# Antibody variants against a bacterial acyl carrier protein

Target, acyl carrier protein: MDRSQIYAKVAAIIANILKINEDTVTLDSSLESLGADSLNRVEFVIELEDAFGIEINDEDAEKLATVGQIVDYIERLVSAKQS

Starting antibody Fv: VH: QVQLQQSGPRLVRPSQTLSLTCAISGDSITSSIVYWSWIRQSPSRGLEWLGRTSVNRYGSDDYAVSVKSRITVNPDTSRNQFTLQLNSVTPEDTALYYCARVFDNLFTATDYIDYWGQGTLVTVSS VL: QSALTQPASVSGSPGQSITISCTGTSSDIRLLQLLSWYQQHPDKAPKVLLYEATKRPSGVSSRFSGSKSGNTASLTISGLQAEDQADYHCSSLDRGRGQVFGGGTKLTVL

This is the structural model for those sequences.
């Protein structure tokens, strides 16, 4: 799965949880800048884990600020899982 | 030392609007990572969340489905307070009303009510 | 009807440990991840005891502890004291309902 495919999935998940237009999501966006609350954050992590078949620990999740950082993190985990 | 001080009428007639005010001291209504909420309590329904607002969070207003058509929660930054307005009240709205501050840190996925007002018992009766 | 179910009452004697349960009625595990517990004495506002099911804010006695398993969170009060006689409420966030509360549990200390 390439980076653009990861981005598309991440953006779709964010848009669905926050009930916003997918077009408003950019690599510089974050859940904070898009107005998420703690429930949205819990939902987001669960949906990422399901969509990519990964496990995201709490320490890592706390450090992911932007969509770009989330995409990079997922790309790294998906690559490691398949190697 | 955050304190939430409530004020407002204790008797409201059916079909009228219930209005309550919560004055904040020891914190600013513009404080980040919080929501400002109204919660009520009755013997029949227990504690019931009504709605919330925040000055600094985009899309921050949210209301319980049971009252969504009748409720407004408004911040007032100039007076450091927020209000509840509940329209078209019935005797079912008789309850002890609390305002509250909710800590919500999305980075740690943390949410809990850290301060409550003193409560205002409102009776809706003809 | 509540998304969170608590027993109506629990009793214990001074010095004993007691446990109050709070069970989610949906399969949505999110309810336990954001669950909090409140103590309410008669004629007083509630006060937070625990958040994230198990974490204790500063100033809350270590006699109060929490756990979770499956759809059930539990509040345990050890070394029961007369002043623990109060109502206890669990609360969490639910996607379709916003903030939800359990029905409350009256603890009687005998």
């Amino acid at each position: 799965m390439d980076r653009s495919q990861i981005y598309a999935k991440v953006a779709a998940i964010i848009a669905n949880i926050l009930k916003i237009n997918e077009d408003t999501v950019t690599l510089d966006s974050s859940l904070e800048s898009l107005g998420a609350d703690s429930l949205n954050r819990v939902e987001f992590v669960i949906e990422l884990e399901d969509a990519f078949g990964i496990e995201i620990n709490d320490e890592d999740a706390e450090k992911l600020a932007t969509v770009g950082q989330i995409v990079d993190y997922i790309e790294r985990l998906v690559s490691a899982k398949q190697s | 030392q955050v304190q939430l001080q409530q004020s407002g009428p204790r008797l409201v007639r059916p079909s009228q609007t219930l209005s309550l005010t919560c004055a904040i001291s020891g914190d600013s209504i513009t404080s980040s990572i919080v929501y400002w909420s109204w919660i009520r309590q009755s013997p029949s329904r227990g504690l019931e969340w009504l709605g919330r607002t925040s000055v600094n969070r985009y899309g921050s207003d949210d209301y319980a489905v049971s009252v969504k058509s009748r409720i407004t929660v408004n911040p007032d930054t100039s007076r450091n307070q927020f209000t509840l307005q509940l329209n078209s009240v019935t005797p079912e709205d008789t309850a002890l009303y609390y305002c509250a501050r909710v800590f919500d840190n999305l980075f740690t996925a943390t949410d809990y009510i850290d301060y409550w007002g003193q409560g205002t018992l409102v009776t809706v009766s003809s | 009807q509540s998304a969170l179910t608590q027993p109506a009452s629990v009793s214990g004697s001074p010095g004993q440990s007691i446990t109050i349960s709070c069970t989610g009625t949906s399969s949505d595990i999110r309810l336990l991840q954001l669950l909090s517990w409140y103590q309410q004495h008669p004629d007083k506002a509630p006060k937070v005891l625990l958040y994230e099911a198990t974490k204790r804010p500063s100033g809350v006695s270590s006699r109060f502890s929490g756990s979770k398993s499956g759809n059930t969170a539990s509040l345990t009060i050890s070394g029961l004291q007369a002043e623990d006689q109060a109502d206890y409420h669990c609360s969490s966030l639910d996607r379709g309902r916003g903030q939800v509360f359990g029905g409350g549990t009256k603890l009687t200390v005998l």

The site is largely helical, with target Asp37, Ser38 and Arg41 next to a hydrophobic strip of Leu39, Val42 and Ile46, bordered by acidic side chains. Heavy Tyr35 and Arg52 meet target Asp37, while CDR-H3 hydrogen-bonds to Ser38 and Arg41. The light chain covers the strip and pairs its Arg95 with target Glu43.

Antibody residues are marked heavy or light and numbered sequentially along each chain. All structures and outcomes here are computed; none is measured. Each variant is built on the running best and compared with it.

## CDR-H3 and the flanking loops

Heavy Leu106→Phe/Phe107→Met scores above the starting design. Like the leucine, heavy Phe106 lies against target Leu31 and Asp37, but it trades Glu32 for packing with Ala36 and Arg41. Heavy residue 107 shifts from target Glu32 to Lys63 and Ala65. Both backbone hydrogen bonds to target Arg41 survive, and heavy Ala109 now touches that arginine too. The ring at heavy 106 may fill this surface better, although the two mutations cannot be separated. Both are carried forward.

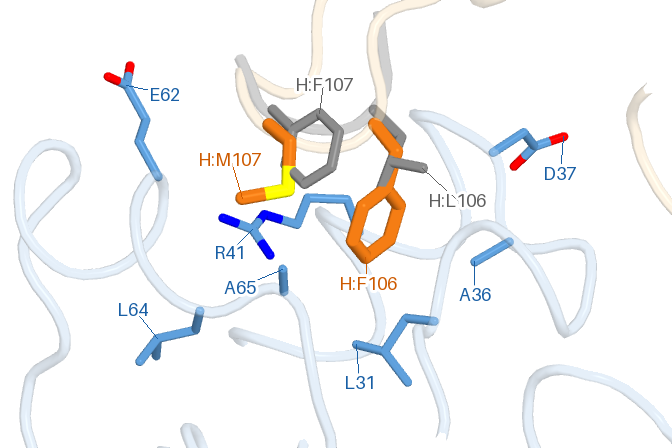
Heavy Leu106→Phe/Phe107→Met, with old side chains gray, new ones orange, and target residues including Leu31, Arg41 and Ala65 blue. Throughout, dashed lines are the polar contacts of just the one model drawn; the text goes by what most predictions agree on, which may be fewer bonds.

With heavy Tyr35→Arg/light Arg95→Lys, the modelled interface deteriorates sharply. The tyrosine rests on target Asp37, whereas the arginine only grazes that loop and forms no salt bridge, despite its complementary charge. Light Lys95 pairs with target Glu47, giving up the packing and salt bridge at Glu43. Either loss could matter, and a new contact between heavy Arg57 and target Gly35 does not compensate.

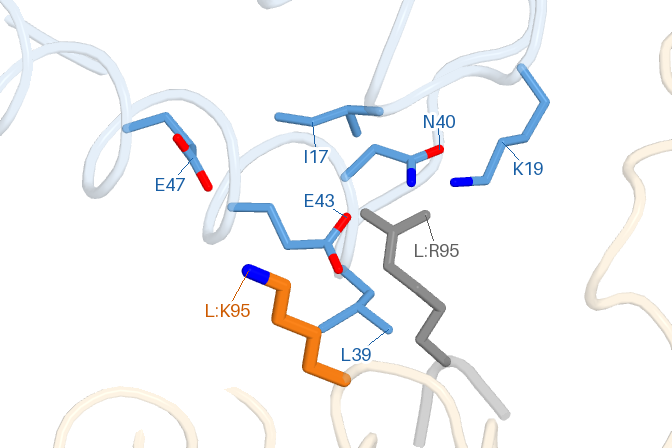
Light Arg95→Lys near target Leu39, Glu43 and Glu47.

Heavy Thr108→Gly/Ala109→Thr is predicted to be strongly deleterious. In the running best, heavy Thr108 contacts target Glu62 and heavy Ala109 sits against target Arg41. The variant cannot be placed reliably, so its contacts are unknown. Glycine may loosen the loop, or the branched threonine may crowd a space suited to alanine.

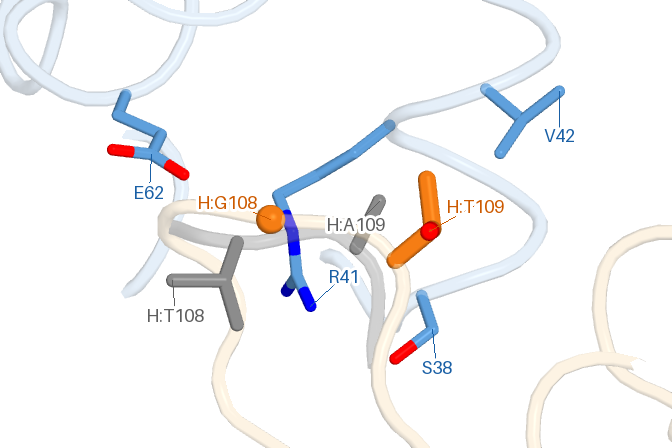
Heavy Thr108→Gly/Ala109→Thr with target Ser38, Arg41, Val42 and Glu62.

Heavy Thr110→Asp scores below the running best. The backbone hydrogen bond to target Ser38 persists, and light Gln33 gains contact with target Val42, so no lost contact explains the result. One possibility is that another carboxylate is unwelcome near this acidic target.

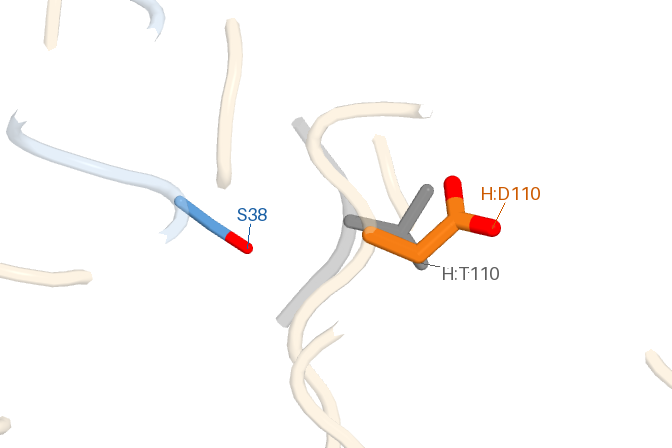
Heavy Thr110→Asp beside target Ser38.

## The light chain along the helix

Light Asp94→Leu is predicted to be neutral and is not kept. Either side chain only brushes target Leu39. A hydrophobic residue presumably gains little from a nearby hydrophobic patch unless it can settle against it.

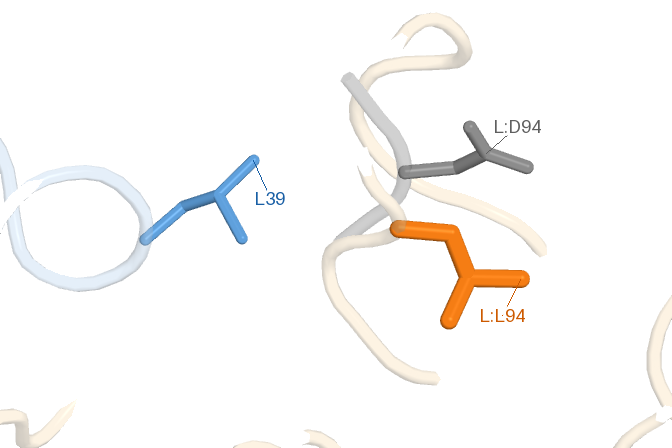
Light Asp94→Leu beside target Leu39.

Light Arg30→Ser/Arg95→Tyr scores far below the running best. Light Arg30 stretches across target Leu39, Val42, Glu43 and Ile46, while the short serine makes no lasting contact. Light Tyr95 still touches target Glu43, but the salt bridges from both arginines to that glutamate are gone. Arginine offers a long packing surface as well as a charge, and new contacts from heavy Met107 to target Glu62 and light Gln33 to target Val42 appear to be poor substitutes.

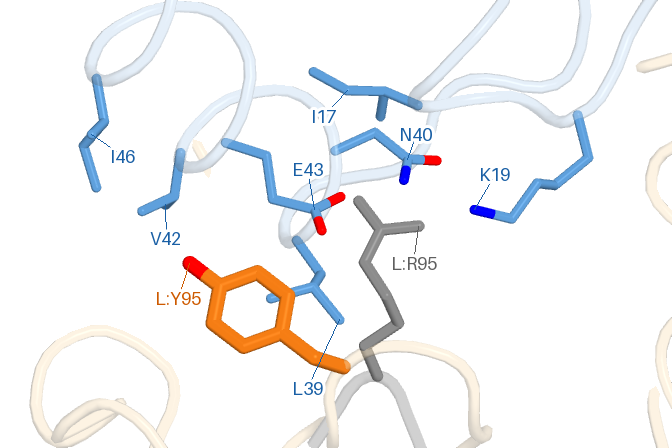
Light Arg95→Tyr with target Leu39, Val42, Glu43 and Ile46.

## Around target Asp37, Ser38 and Arg41

The modelled interface improves with heavy Met107→Leu, which becomes the running best. Leucine keeps the backbone hydrogen bond to target Arg41 and the contact with Ala65, and exchanges Lys63 for Glu62. Its compact, less flexible side chain may seat more readily here. The gain comes even though heavy Asn105 and Thr110 lose their backbone hydrogen bonds to target Ser38.

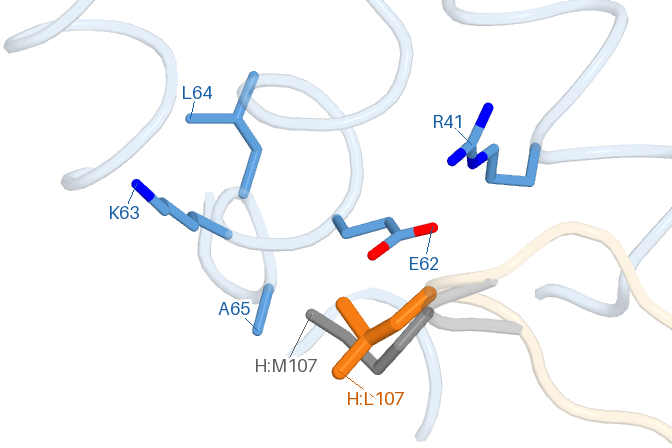
Heavy Met107→Leu among target Arg41, Glu62, Lys63 and Ala65.

Heavy Arg52→Gly/Asp104→Glu is predicted to be highly deleterious. Before the change, heavy Arg52 forms a salt bridge with target Asp37, and heavy Asp104 hydrogen-bonds to both the backbone and side chain of target Ser38. Afterwards, no dependable arrangement of the complex emerges. Glycine cannot supply the salt bridge, and the longer glutamate may overshoot the serine.

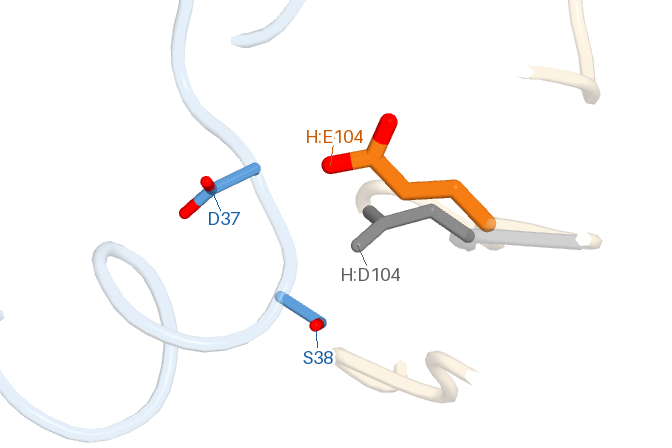
Heavy Asp104→Glu, overlaid on the earlier design's pose, with target Asp37 and Ser38.

Heavy Arg52→Gln/Asp104→Asn also scores far below the running best, again with an uncertain placement. Asparagine would remove the like-charge approach between heavy Asp104 and target Asp37, but it might accept the hydrogen bonds from Ser38 less well. Glutamine has no charge for a salt bridge. Polarity alone seems insufficient for at least one of these positions.

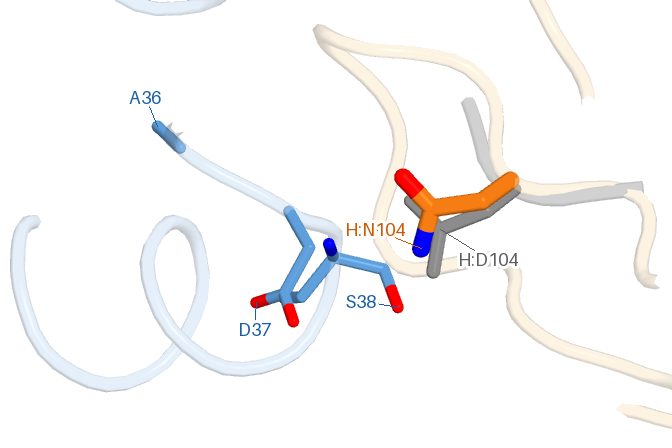
Heavy Asp104→Asn, overlaid on the earlier design's pose, with target Ala36, Asp37 and Ser38.

On heavy Asp111→Leu, the modelled interface deteriorates. Both residues make only glancing contact with target Ser38, which leaves the result unexplained. A bulky hydrophobic side chain may suit this part of CDR-H3 poorly.

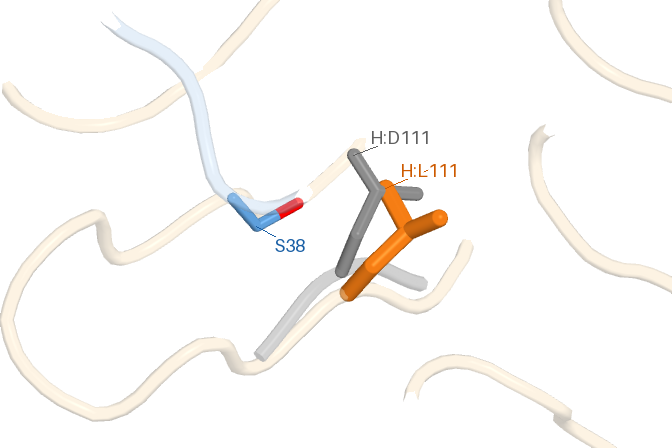
Heavy Asp111→Leu near target Ser38.

For heavy Asn105→Tyr/light Arg95→Asn, the predicted effect is severely deleterious. In the current running best, heavy Asn105 just skims target Ser38, and light Arg95 has only marginal contact with target Leu39 and Glu43. Such light contacts hardly explain why the variant has no trustworthy position on the target. The large ring could disturb CDR-H3, or the lost positive charge could matter even without a close partner.

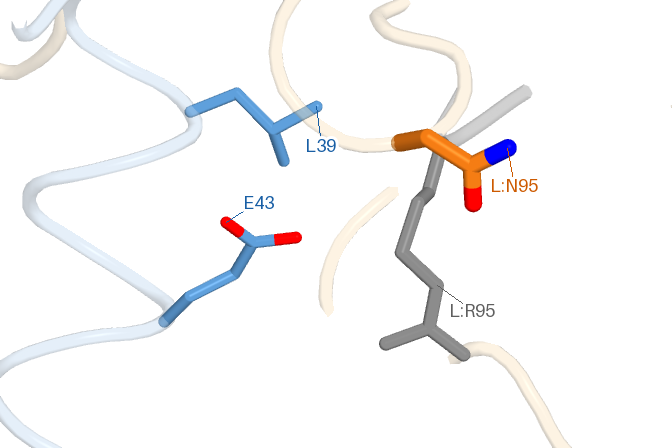
Light Arg95→Asn, overlaid on the earlier design's pose, with target Leu39 and Glu43.

## The acidic rim

Heavy Thr108→Gln/light Pro57→Leu scores above the running best, and both mutations are carried forward. The glutamine lies against target Glu62, as the threonine does, and neither residue at light 57 holds a contact with the target. The contacts thus offer no explanation. A better local fit and an indirect effect through CDR-L2 are both possible.

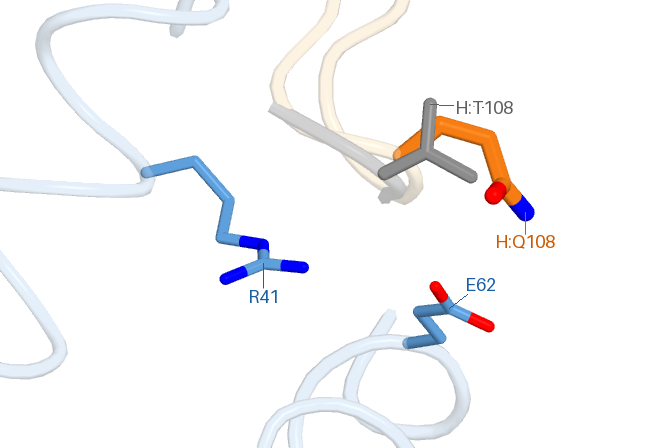
Heavy Thr108→Gln with target Arg41 and Glu62.

Heavy Ile33→Asp/Asp111→Ser is predicted to be beneficial and gives the new running best. Locally it looks unpromising: where the isoleucine grazes target Glu32, heavy Asp33 brings a like charge close, and heavy Arg57 loses its salt bridge to that glutamate. Heavy residue 111 remains at the fringe of target Ser38. Across the site, however, light Arg30 gains a salt bridge with target Asp50, and light Leu31 meets target Ile46. The benefit may come from this redistribution, and cannot be assigned to either mutation alone.

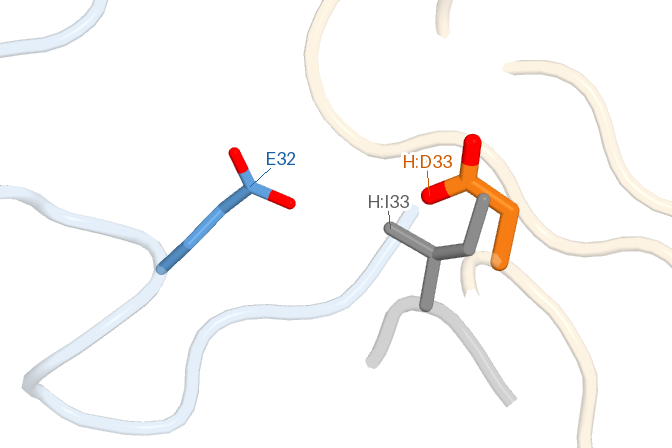
Heavy Ile33→Asp beside target Glu32.

Heavy Tyr35→Phe/light Arg30→Leu scores about level with the running best and is not adopted. Phenylalanine preserves the packing against target Asp37, suggesting that the hydroxyl is dispensable. Light Leu30 covers target Val42 as well as Ile46, but lacks the arginine's salt bridges to Glu49 and Asp50. Heavy Arg57 regains target Glu32 and heavy Ser60 reaches target Gly35, while light Leu31 and Leu34 lose target Ile46 and Val42, respectively. These changes may roughly cancel.

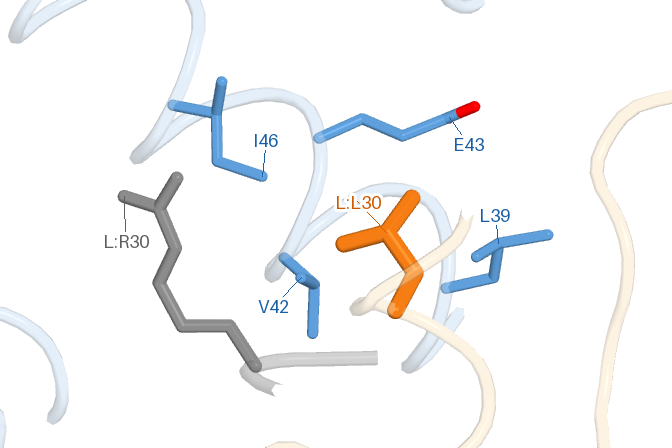
Light Arg30→Leu, with the old binder laid onto the new pose, near target Leu39, Val42, Glu43 and Ile46.

## CDR-H3 and CDR-L3

With heavy Leu107→Asn/light Arg95→Tyr, the modelled interface deteriorates greatly. Heavy Asn107 keeps the backbone bond to target Arg41 and hydrogen-bonds to Glu32, but abandons the packing against Glu62 and Ala65. Light Tyr95 touches target Leu39 and Glu43 without the salt bridge. Although heavy Tyr35 and Arg57 gain interactions with target Asp37, heavy Phe106 loses target Phe44, and light Arg30 and Leu31 lose target Asp50 and Ile46, respectively. New hydrogen bonds apparently do not repay the lost packing and charge pairing.

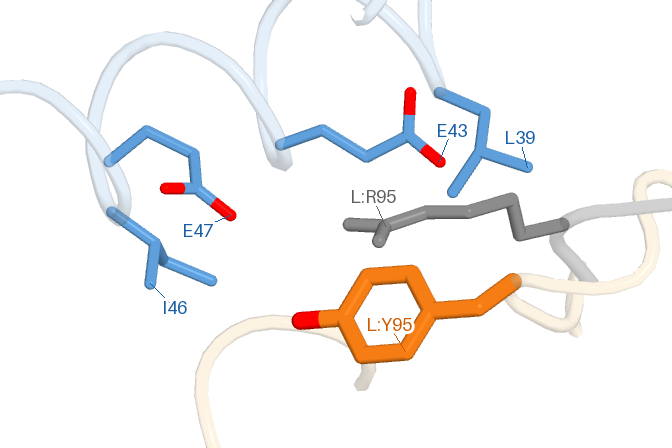
Light Arg95→Tyr with target Leu39, Glu43, Ile46 and Glu47.

Heavy Asp104→Tyr/Ser111→Thr scores far below the running best, and the complex is too uncertain for new contacts to be read. Heavy Asp104 hydrogen-bonds to target Ser38, whereas heavy Ser111 scarcely reaches it. A bulky ring in place of the small hydrogen-bond acceptor is therefore the likelier cause, though this pairing cannot establish it.

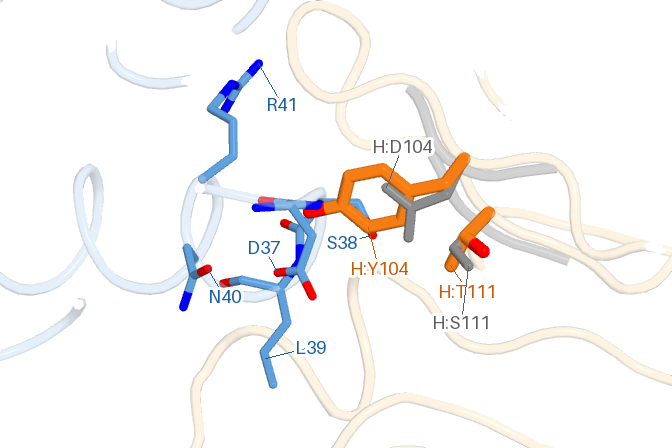
Heavy Asp104→Tyr/Ser111→Thr, overlaid on the earlier design's pose, with target Asp37, Ser38 and Arg41.

Heavy Asn105→Ser/Gln108→Thr is predicted to be deleterious. Before and after, heavy 105 only brushes target Ser38, and heavy 108 only brushes target Arg41 and Glu62. Heavy Tyr35 and Arg57 gain interactions with target Asp37, while light Arg30 loses its salt bridge to target Asp50. The cost may be indirect, arising from a shift in how the antibody sits.

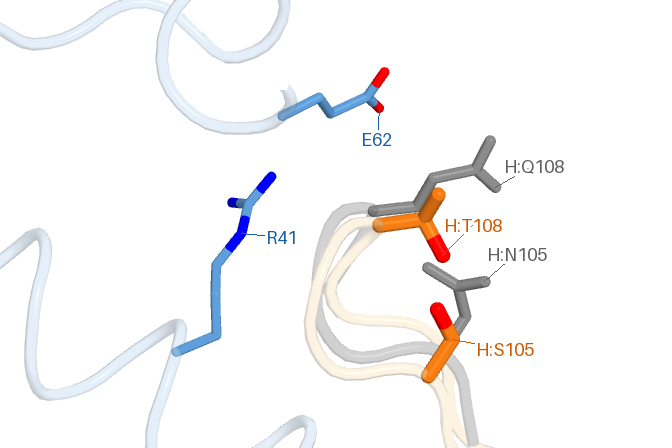
Heavy Asn105→Ser/Gln108→Thr with target Arg41 and Glu62.

## The whole interface

The overall best carries heavy Ile33→Asp/Leu106→Phe/Phe107→Leu/Thr108→Gln/Asp111→Ser and light Pro57→Leu. It scores far above the starting design, and its interface is predicted with confidence.

Its sequence: VH: QVQLQQSGPRLVRPSQTLSLTCAISGDSITSSDVYWSWIRQSPSRGLEWLGRTSVNRYGSDDYAVSVKSRITVNPDTSRNQFTLQLNSVTPEDTALYYCARVFDNFLQATSYIDYWGQGTLVTVSS VL: QSALTQPASVSGSPGQSITISCTGTSSDIRLLQLLSWYQQHPDKAPKVLLYEATKRLSGVSSRFSGSKSGNTASLTISGLQAEDQADYHCSSLDRGRGQVFGGGTKLTVL

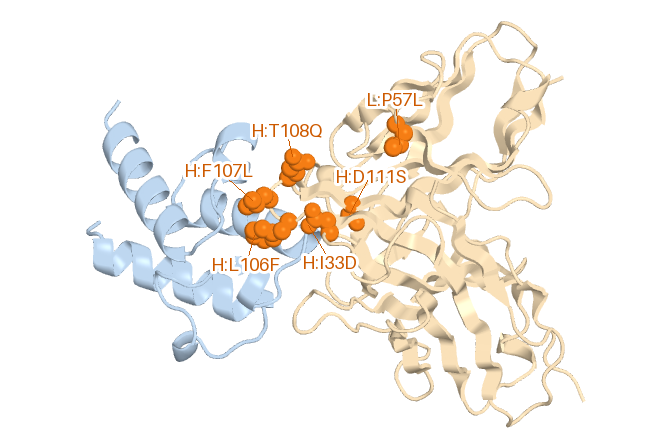
The whole final complex, with the target pale blue, the antibody pale orange and side chains that differ from the start as orange spheres.

The predictions favor a hydrophobic CDR-H3 tip beside a precise polar centre. Heavy Phe106 spreads over target Leu31, Glu32, Ala36, Asp37, Arg41 and Phe44. At heavy 107, leucine is preferred to methionine, the only gain traced to a single mutation. Target Asp37 is best met by an aromatic ring at heavy 35 and arginine at heavy 52, Ser38 by heavy Asp104, and Arg41 by the small heavy Ala109, although these preferences rest on paired mutations.

On the light chain, the favored design covers target Leu39, Val42 and Ile46 with light Leu31, Leu34 and Leu93, and pairs light Arg95 with target Glu43. Light 30 seems to need enough side chain to reach the hydrophobic strip, whether arginine or leucine.

The predictions argue against aspartate at heavy 110 and leucine at heavy 111. Every variant that replaces heavy Arg52, heavy Asp104 or light Arg95 also scores far below the running best, so these residues are best left in place.